# Shaping a minibinder against a TnsA endonuclease domain

A tryptophan in a loop is the most distinctive residue of the site examined here, on a TnsA endonuclease N-terminal domain-containing protein from Eubacteriales. The binder is a helical miniprotein of 89 residues. All structures and effects on binding described here come from computation, and none has been measured.

Target sequence: MEKANLKAREYRFFSQKNQKMICLHSEQALAYARYLEDRLWVAAYEACVPLELTDQIDPWGIRPLYFKTAWVSDFHLVYTDGKQAVRELVRLEDLKKQAIIERLELSRRYWMGVAFSHPVEWKVEVVDYKKSL

Starting binder: SEEEIKKKIKETIEKLLKEGKKLSKKLEDPEAVDEETIEKTEELMKKMSDFVNNTLDNYPNLDATLRGLLFRLDIWVSKLENMLEEIEQ

A model of the two together, with the target as the first chain:
């Protein structure tokens, strides 16, 4: 989960599932997009999905500035059965950092609230970007 | 009390992680995996996911250490799911 409009390195590749060029902002996101291309149960996906925060999100335990920050979620997936999912990428070491934990919880509260009329699965993923062999 | 709740949450996480490790070892040998092990793994994955969401919803002010441990259960759910999908091919 990242700030929107963050200046970062751009990684571009052609997505077979989405039939278009995709722009990603980290090696971890690129590795995960390649992983999604190989998953039979994933029909389509979006990267860098903007959050539209509302007053309905419980602010407890999250620093107030985060509700006034423009965020993007890392990935939104559509499965072959039409179910939707959100994935937030982390390094395992980042799960010790308070700021990262609060951002993840904000994303979880947002997507679980948006899922009221349509179920969305939300999970944290660790991307192993060791050399693919 | 808050301390008793935090202790019980931590104990539940540790129990679920132990069960996940035990099942993942059984899943490493696809030829030795039986249907009971697959069913138990699916049940554990639901239990882990439900526990993460219910705990975060019921206790929105948990400290970062406990929240980090809860998010490690999500990582384990994904790991177990991938192992099951490789077996079902």
């Amino acid at each position: 989960m990242e700030k929107a409009n963050l200046k970062a390195r751009e990684y571009r590749f052609f997505s077979q599932k989405n039939q278009k060029m995709i722009c990603l902002h980290s090696e971890q996101a690129l590795a995960y997009a390649r992983y999604l291309e190989d998953r039979l149960w994933v029909a389509a996906y979006e990267a860098c999905v903007p959050l539209e925060l509302t007053d309905q999100i419980d602010p407890w335990g999250i620093r107030p500035l985060y509700f006034k920050t423009a965020w993007v979620s890392d990935f939104h997936l559509v499965y072959t059965d039409g179910k939707q999912a959100v994935r937030e990428l982390v390094r395992l070491e980042d799960l010790k950092k308070q700021a990262i934990i609060e951002r993840l919880e904000l994303s979880r509260r947002y997507w679980m609230g948006v899922a009221f009329s349509h179920p969305v699965e939300w999970k944290v993923e660790v991307v192993d970007y060791k050399k693919s062999l | 009390s808050e301390e008793e709740i935090k202790k019980k949450i931590k104990e539940t996480i540790e129990k679920l992680l132990k069960e996940g490790k035990k099942l993942s070892k059984k899943l490493e040998d696809p030829e030795a995996v039986d249907e009971e092990t697959i069913e138990k793994t699916e049940e554990l994955m639901k239990k882990m996911s439900d526990f993460v969401n219910n705990t975060l919803d019921n206790y929105p002010n948990l400290d970062a250490t406990l929240r980090g441990l809860l998010f490690r259960l999500d990582i384990w759910v994904s790991k177990l799911e991938n192992m099951l999908e490789e077996i079902e091919q």

Each candidate adds mutations to the parent, the best design so far, and is compared with it. Mutated positions always belong to the binder, and target residues are identified as such. The first parent is the starting binder, which the model cannot place on the target with confidence.

## N53→Y and F71→I

N53→Y in helix 2 and F71→I in helix 3 make predicted binding weaker. A small amide becomes an aromatic ring, while another ring gives way to a branched aliphatic group. Neither parent nor candidate has a reliable pose, so contacts cannot explain the difference.

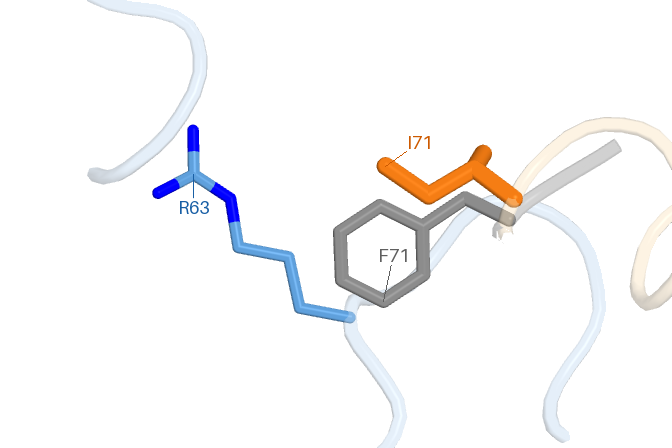
F71→I near target R63, with the old binder laid onto the new pose, the old side chain gray, the new one orange and target residues blue. These views use one predicted model apiece and draw its polar contacts as dashes; some don't hold up in repeat predictions, and the text doesn't count them.

## G68→A and S78→W

With G68→A and S78→W, both in helix 3, the binder is predicted to bind more weakly. Alanine generally suits a helix better than glycine, and tryptophan offers a broad nonpolar face, but the pair yields no dependable placement.

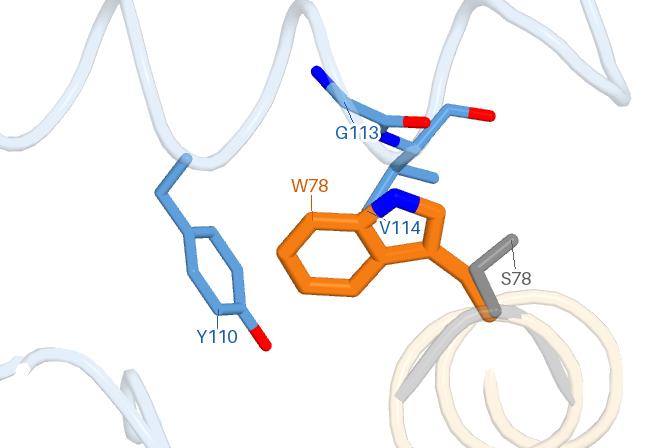
S78→W with target Y110, G113 and V114, the old binder overlaid on the new pose.

## D57→P and R67→Y

The candidate carrying D57→P in helix 2 and R67→Y in helix 3 is less likely to bind, by the model. Two charges disappear, and proline lacks the backbone NH that a helix normally uses. With the pose uncertain, neither effect can be singled out.

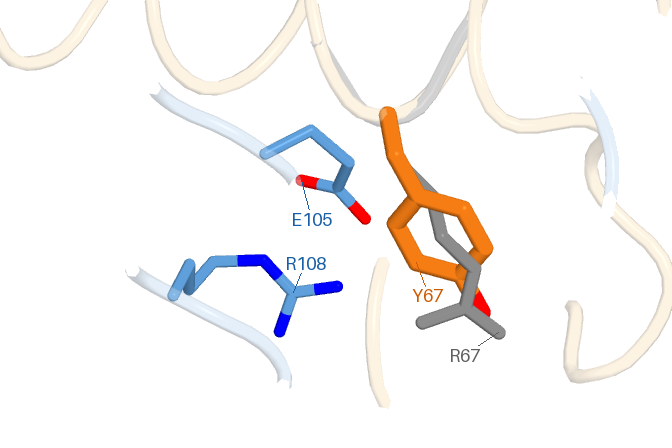
R67→Y beside target E105 and R108, with the old binder superposed on the new pose.

## N53→E and S78→M

Pairing N53→E with S78→M is predicted to be deleterious. Helix 2 gains a negative charge, and helix 3 trades a small hydroxyl for a long, flexible nonpolar chain. Where these groups would meet the target is unresolved.

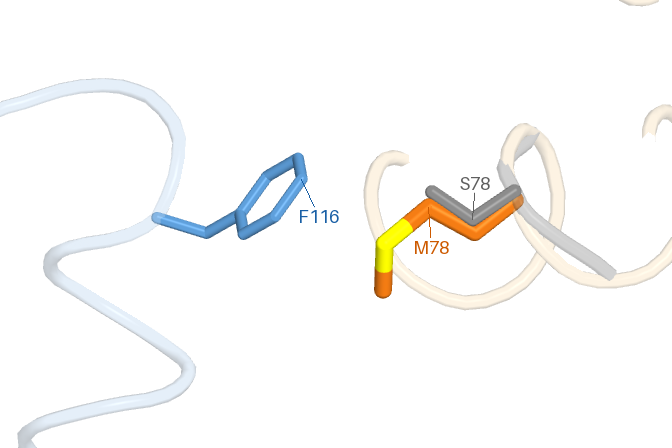
S78→M and target F116, with the old binder laid onto the new pose.

## L56→G and G68→W

Predicted binding is weaker with L56→G and G68→W. Helix 2 loses a hydrophobic side chain and helix 3 acquires the bulkiest one. Either could disturb the binder's own packing, though no trustworthy complex is available to support an explanation.

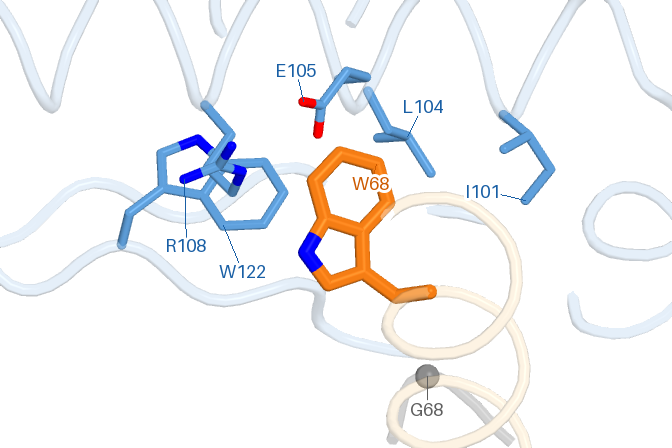
G68→W among target I101, L104, E105, R108 and W122, the old binder overlaid on the new pose.

## P60→E and D74→Y

P60→E and D74→Y leave the binder less likely to bind, by the model. The loop between helices 2 and 3 loses a rigid proline and gains an acid, while helix 3 exchanges an acid for a ring. The binding orientation remains undetermined.

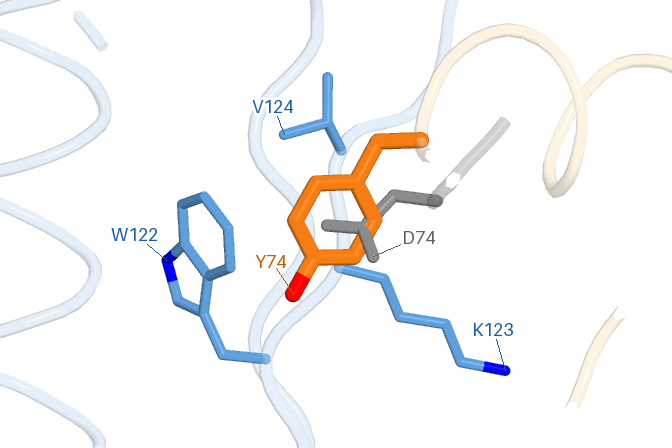
D74→Y with target W122, K123 and V124.

## N53→D and I75→L

The combination of N53→D and I75→L is predicted to bind more weakly. Both preserve size: one turns an amide in helix 2 into an acid, and the other moves a branch point in helix 3. No credible contacts account for the decline.

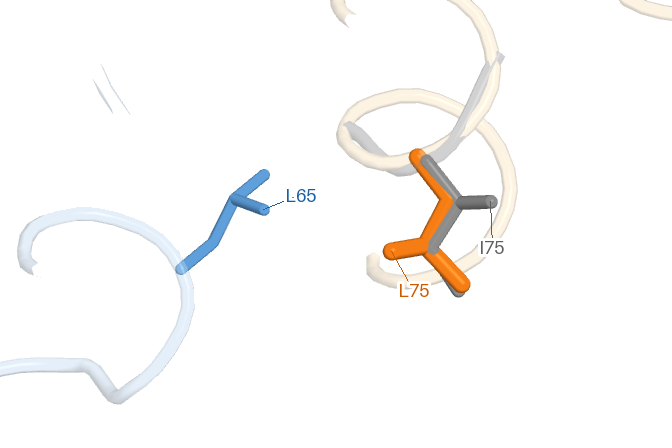
I75→L near target L65, with the old binder superposed on the new pose.

## L56→K and N82→V

L56→K together with N82→V is predicted to be deleterious. A nonpolar position in helix 2 becomes positive, and a position in helix 3 loses its hydrogen-bonding amide. The model still settles on no clear arrangement.

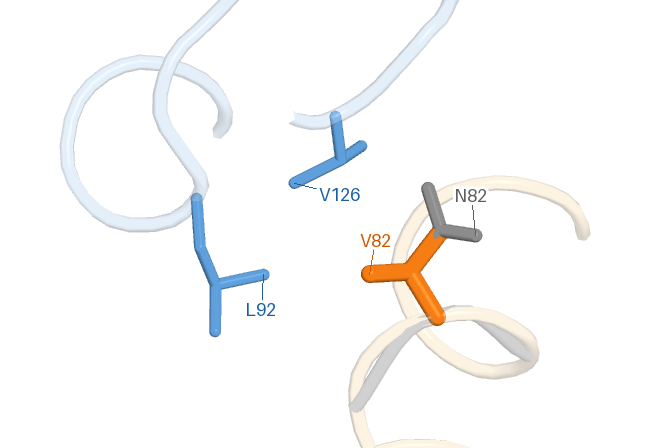
N82→V with target L92 and V126, the old binder laid onto the new pose.

## L56→V and E81→Q

With L56→V and E81→Q, predicted binding is weaker. Valine is shorter than leucine and less suited to a helix, and glutamine keeps glutamate's shape without its charge. The placement is too doubtful to tie either change to the target.

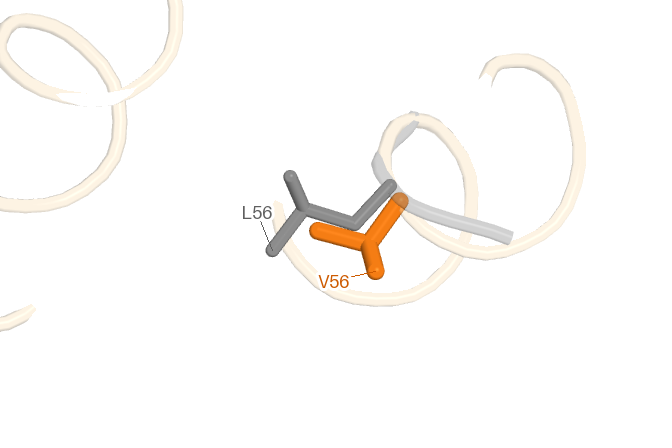
L56→V, with the old binder overlaid on the new pose and no target residue close enough to draw.

## R67→Q and F71→I

The binder with R67→Q and F71→I is less likely to bind, by the model. These mutations remove a positive charge and an aromatic ring one turn apart on helix 3. F71→I has now appeared in two losing pairs, but neither isolates it or gives a firm pose.

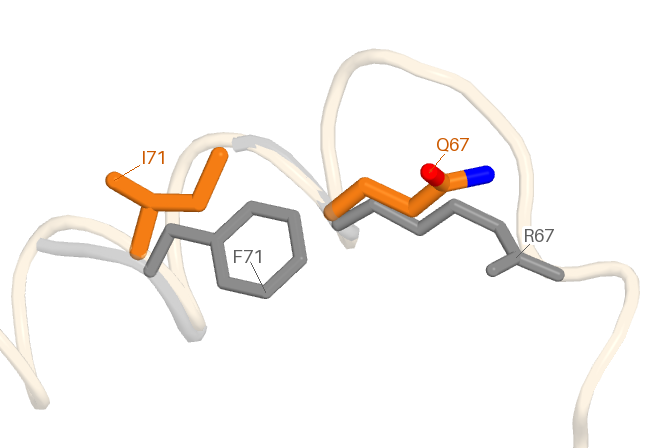
F71→I and R67→Q, with the old binder laid onto the new pose and no target residue within drawing range.

## D57→N and I75→M

D57→N and I75→M give a design predicted to bind more weakly. The first neutralizes an acid in helix 2, and the second makes a hydrophobic side chain in helix 3 more flexible. The complex stays too uncertain to interpret.

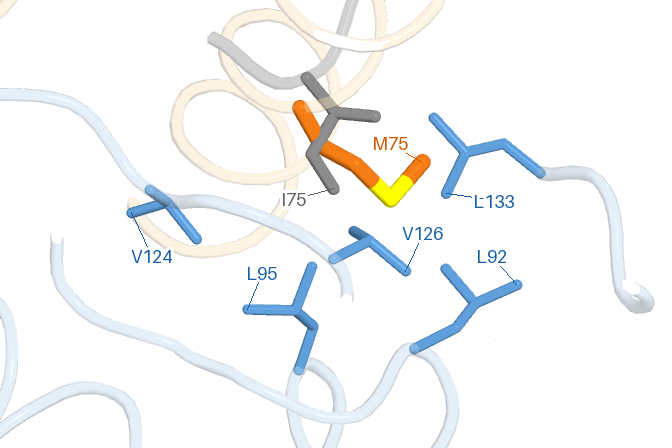
I75→M among target L92, L95, V124, V126 and L133.

## L56→E and R67→L

Combining L56→E with R67→L is predicted to be deleterious. Both shift the net charge toward negative, with a leucine leaving helix 2 and another entering helix 3. Without a secure pose, a charge mismatch with the target is only conjecture.

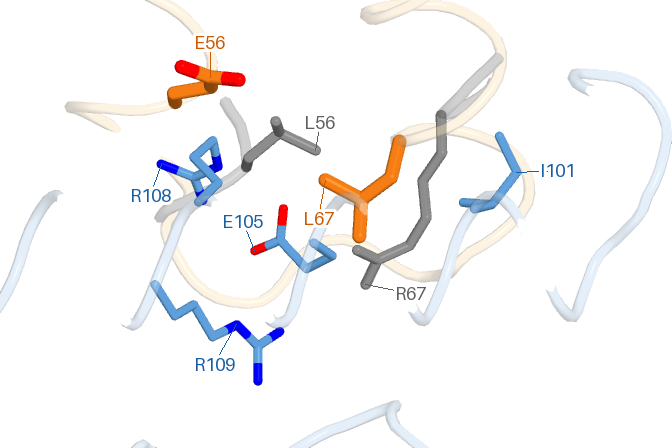
R67→L and L56→E with target I101, E105, R108 and R109.

## R72→W and N82→I

Predicted binding is weaker after R72→W and N82→I. Two polar side chains on helix 3 become hydrophobic. Such groups help when they find a complementary surface, and the model identifies none with confidence.

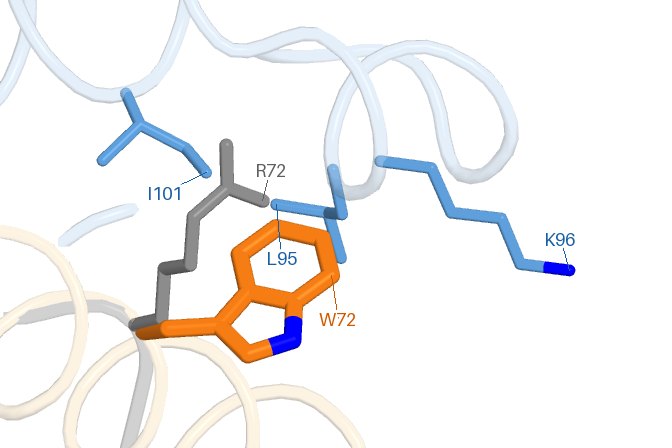
R72→W near target L95, K96 and I101, the old binder superposed on the new pose.

## F71→L and N82→L

F71→L with N82→L is predicted to bind more weakly. Leucine is comfortable in helix 3, but it supplies neither phenylalanine's flat ring nor asparagine's hydrogen bonds. There is again no reliable interface to show which loss matters.

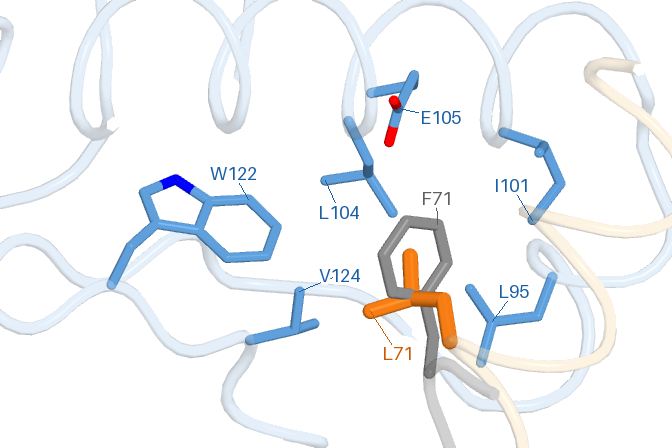
F71→L among target L95, I101, L104, E105, W122 and V124.

## D57→E and E81→I

D57→E and E81→I make the binder less likely to bind, by the model. The acid in helix 2 lengthens by one carbon, and one in helix 3 becomes nonpolar. The pose remains unsettled, and the starting binder is still the parent.

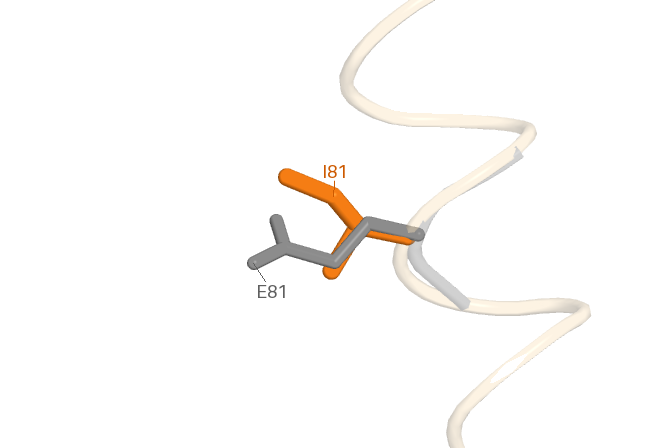
E81→I, with the old binder laid onto the new pose and no target residue near enough to show.

## A64→T and S78→T

With A64→T and S78→T, both in helix 3, predicted binding is far stronger. Where the parent has no definable contacts, this candidate takes up a clear position. T64 rests against Q98 and I101 in a target helix. T78 lies against R87 and E125 on the target's strands and hydrogen-bonds to the backbone of target V124.

Threonine combines a hydroxyl with a methyl group, so it plausibly suits places where polar and nonpolar atoms lie close together. At position 78 it keeps the hydroxyl of serine, which the earlier tryptophan and methionine lack. The two threonines arrive together, however, and neither can take the credit alone. Both are carried forward in the new parent.

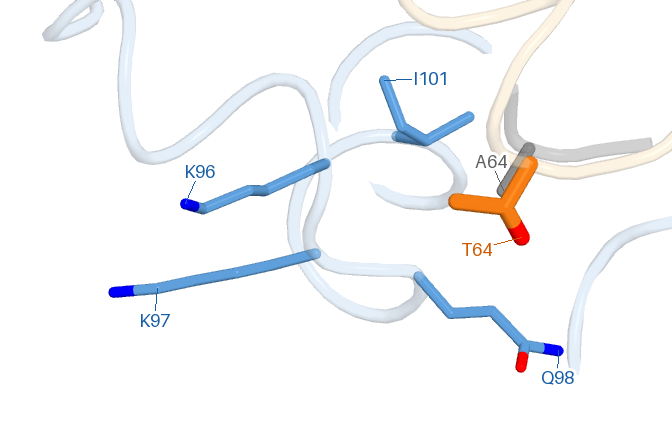
A64→T with target K96, K97, Q98 and I101.

## T64→Y and N82→L

T64→Y and N82→L, again in helix 3, are predicted to be strongly deleterious. Y64 touches the same target residues as T64, Q98 and I101, so the larger ring finds no new partner. In the parent, N82 hydrogen-bonds to target Y35 and contacts target W41. L82 leans on Y35 but cannot make that bond, and it loses W41.

Other contacts shift too. Binder T78 loses its bond to the backbone of target V124, binder E81 loses its bond to target Y79, and binder F71 leaves target E105. A new hydrogen bond from T78 to target E125 and a salt bridge from binder E85 to target R39 evidently do not compensate. Either mutation may be displacing the helix, and the parent keeps T64 and N82.

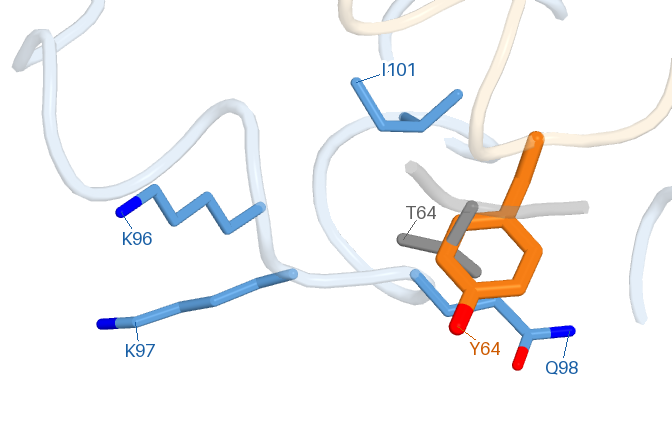
T64→Y beside target K96, K97, Q98 and I101.

## V77→Y and E85→H

The candidate with V77→Y and E85→H in helix 3 is predicted to bind more tightly. V77 reaches only target K123, whereas Y77 lies against both K123 and E121 on that strand and hydrogen-bonds to E121. E85 simply touches target W41. H85 keeps that contact, adds a hydrogen bond to W41 and also meets target Y79. Both new side chains offer a ring together with a polar group, which probably suits these partly polar surfaces.

The contacts around target K123 also reorganize. It gives up a salt bridge with binder E81 and gains one with binder D74, along with a hydrogen bond from binder S49 and contact with binder T78. The gain cannot be divided between the two mutations, and both are kept.

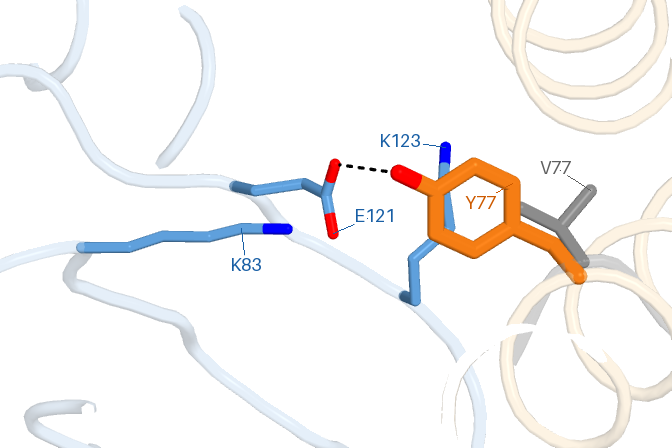
V77→Y with target K83, E121 and K123.

## The resulting design

The best design overall carries A64→T, V77→Y, S78→T and E85→H. It has a confident modelled interface, and its predicted binding is far stronger than that of the starting binder.

Final binder: SEEEIKKKIKETIEKLLKEGKKLSKKLEDPEAVDEETIEKTEELMKKMSDFVNNTLDNYPNLDTTLRGLLFRLDIWYTKLENMLHEIEQ

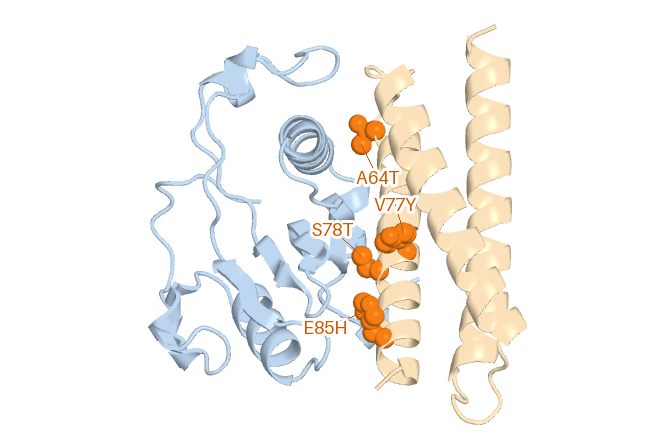
The whole final complex, with the target pale blue, the binder pale orange and the side chains that differ from the start as orange spheres.

## What this target wants from a binder

The predictions favor a long helix with a hydrophobic patch and polar contacts on either side. Binder F71 sits among target L95, I101, L104, W122 and V124, and binder I75 covers target V124 and V126. A compact threonine at position 64 meets target Q98 and I101.

Along the target's strands, the favored side chains can hydrogen-bond. Binder D74 and T78 both reach the backbone of target V124, D74 pairs with target K123, and T78 bonds to target E125. Binder Y77 engages target E121, while the acid at position 81 bridges to target K83 and R87.

Near target W41, the modelled interface uses a polar ring at binder position 85, an amide at 82 for target Y35, and an acid at 86 for target R39. On helix 2, binder N53 and D57 hydrogen-bond and form a salt bridge, respectively, with target R108, and L56 lies against it. Binder P60 and N61 rest on target W60.

The predictions argue against hydrophobic replacements for N82, large nonpolar residues at 78, tyrosine at 64 and smaller aliphatic residues at 71. These cautions are tentative, since every mutation comes in a pair and most candidates lack a reliable pose. Two like-charge approaches also remain, binder R67 near target R109 and binder E81 near target E121. Both binder residues make other contacts, and every candidate that replaces either is predicted to bind more weakly, so the predictions give no support to simply removing those charges.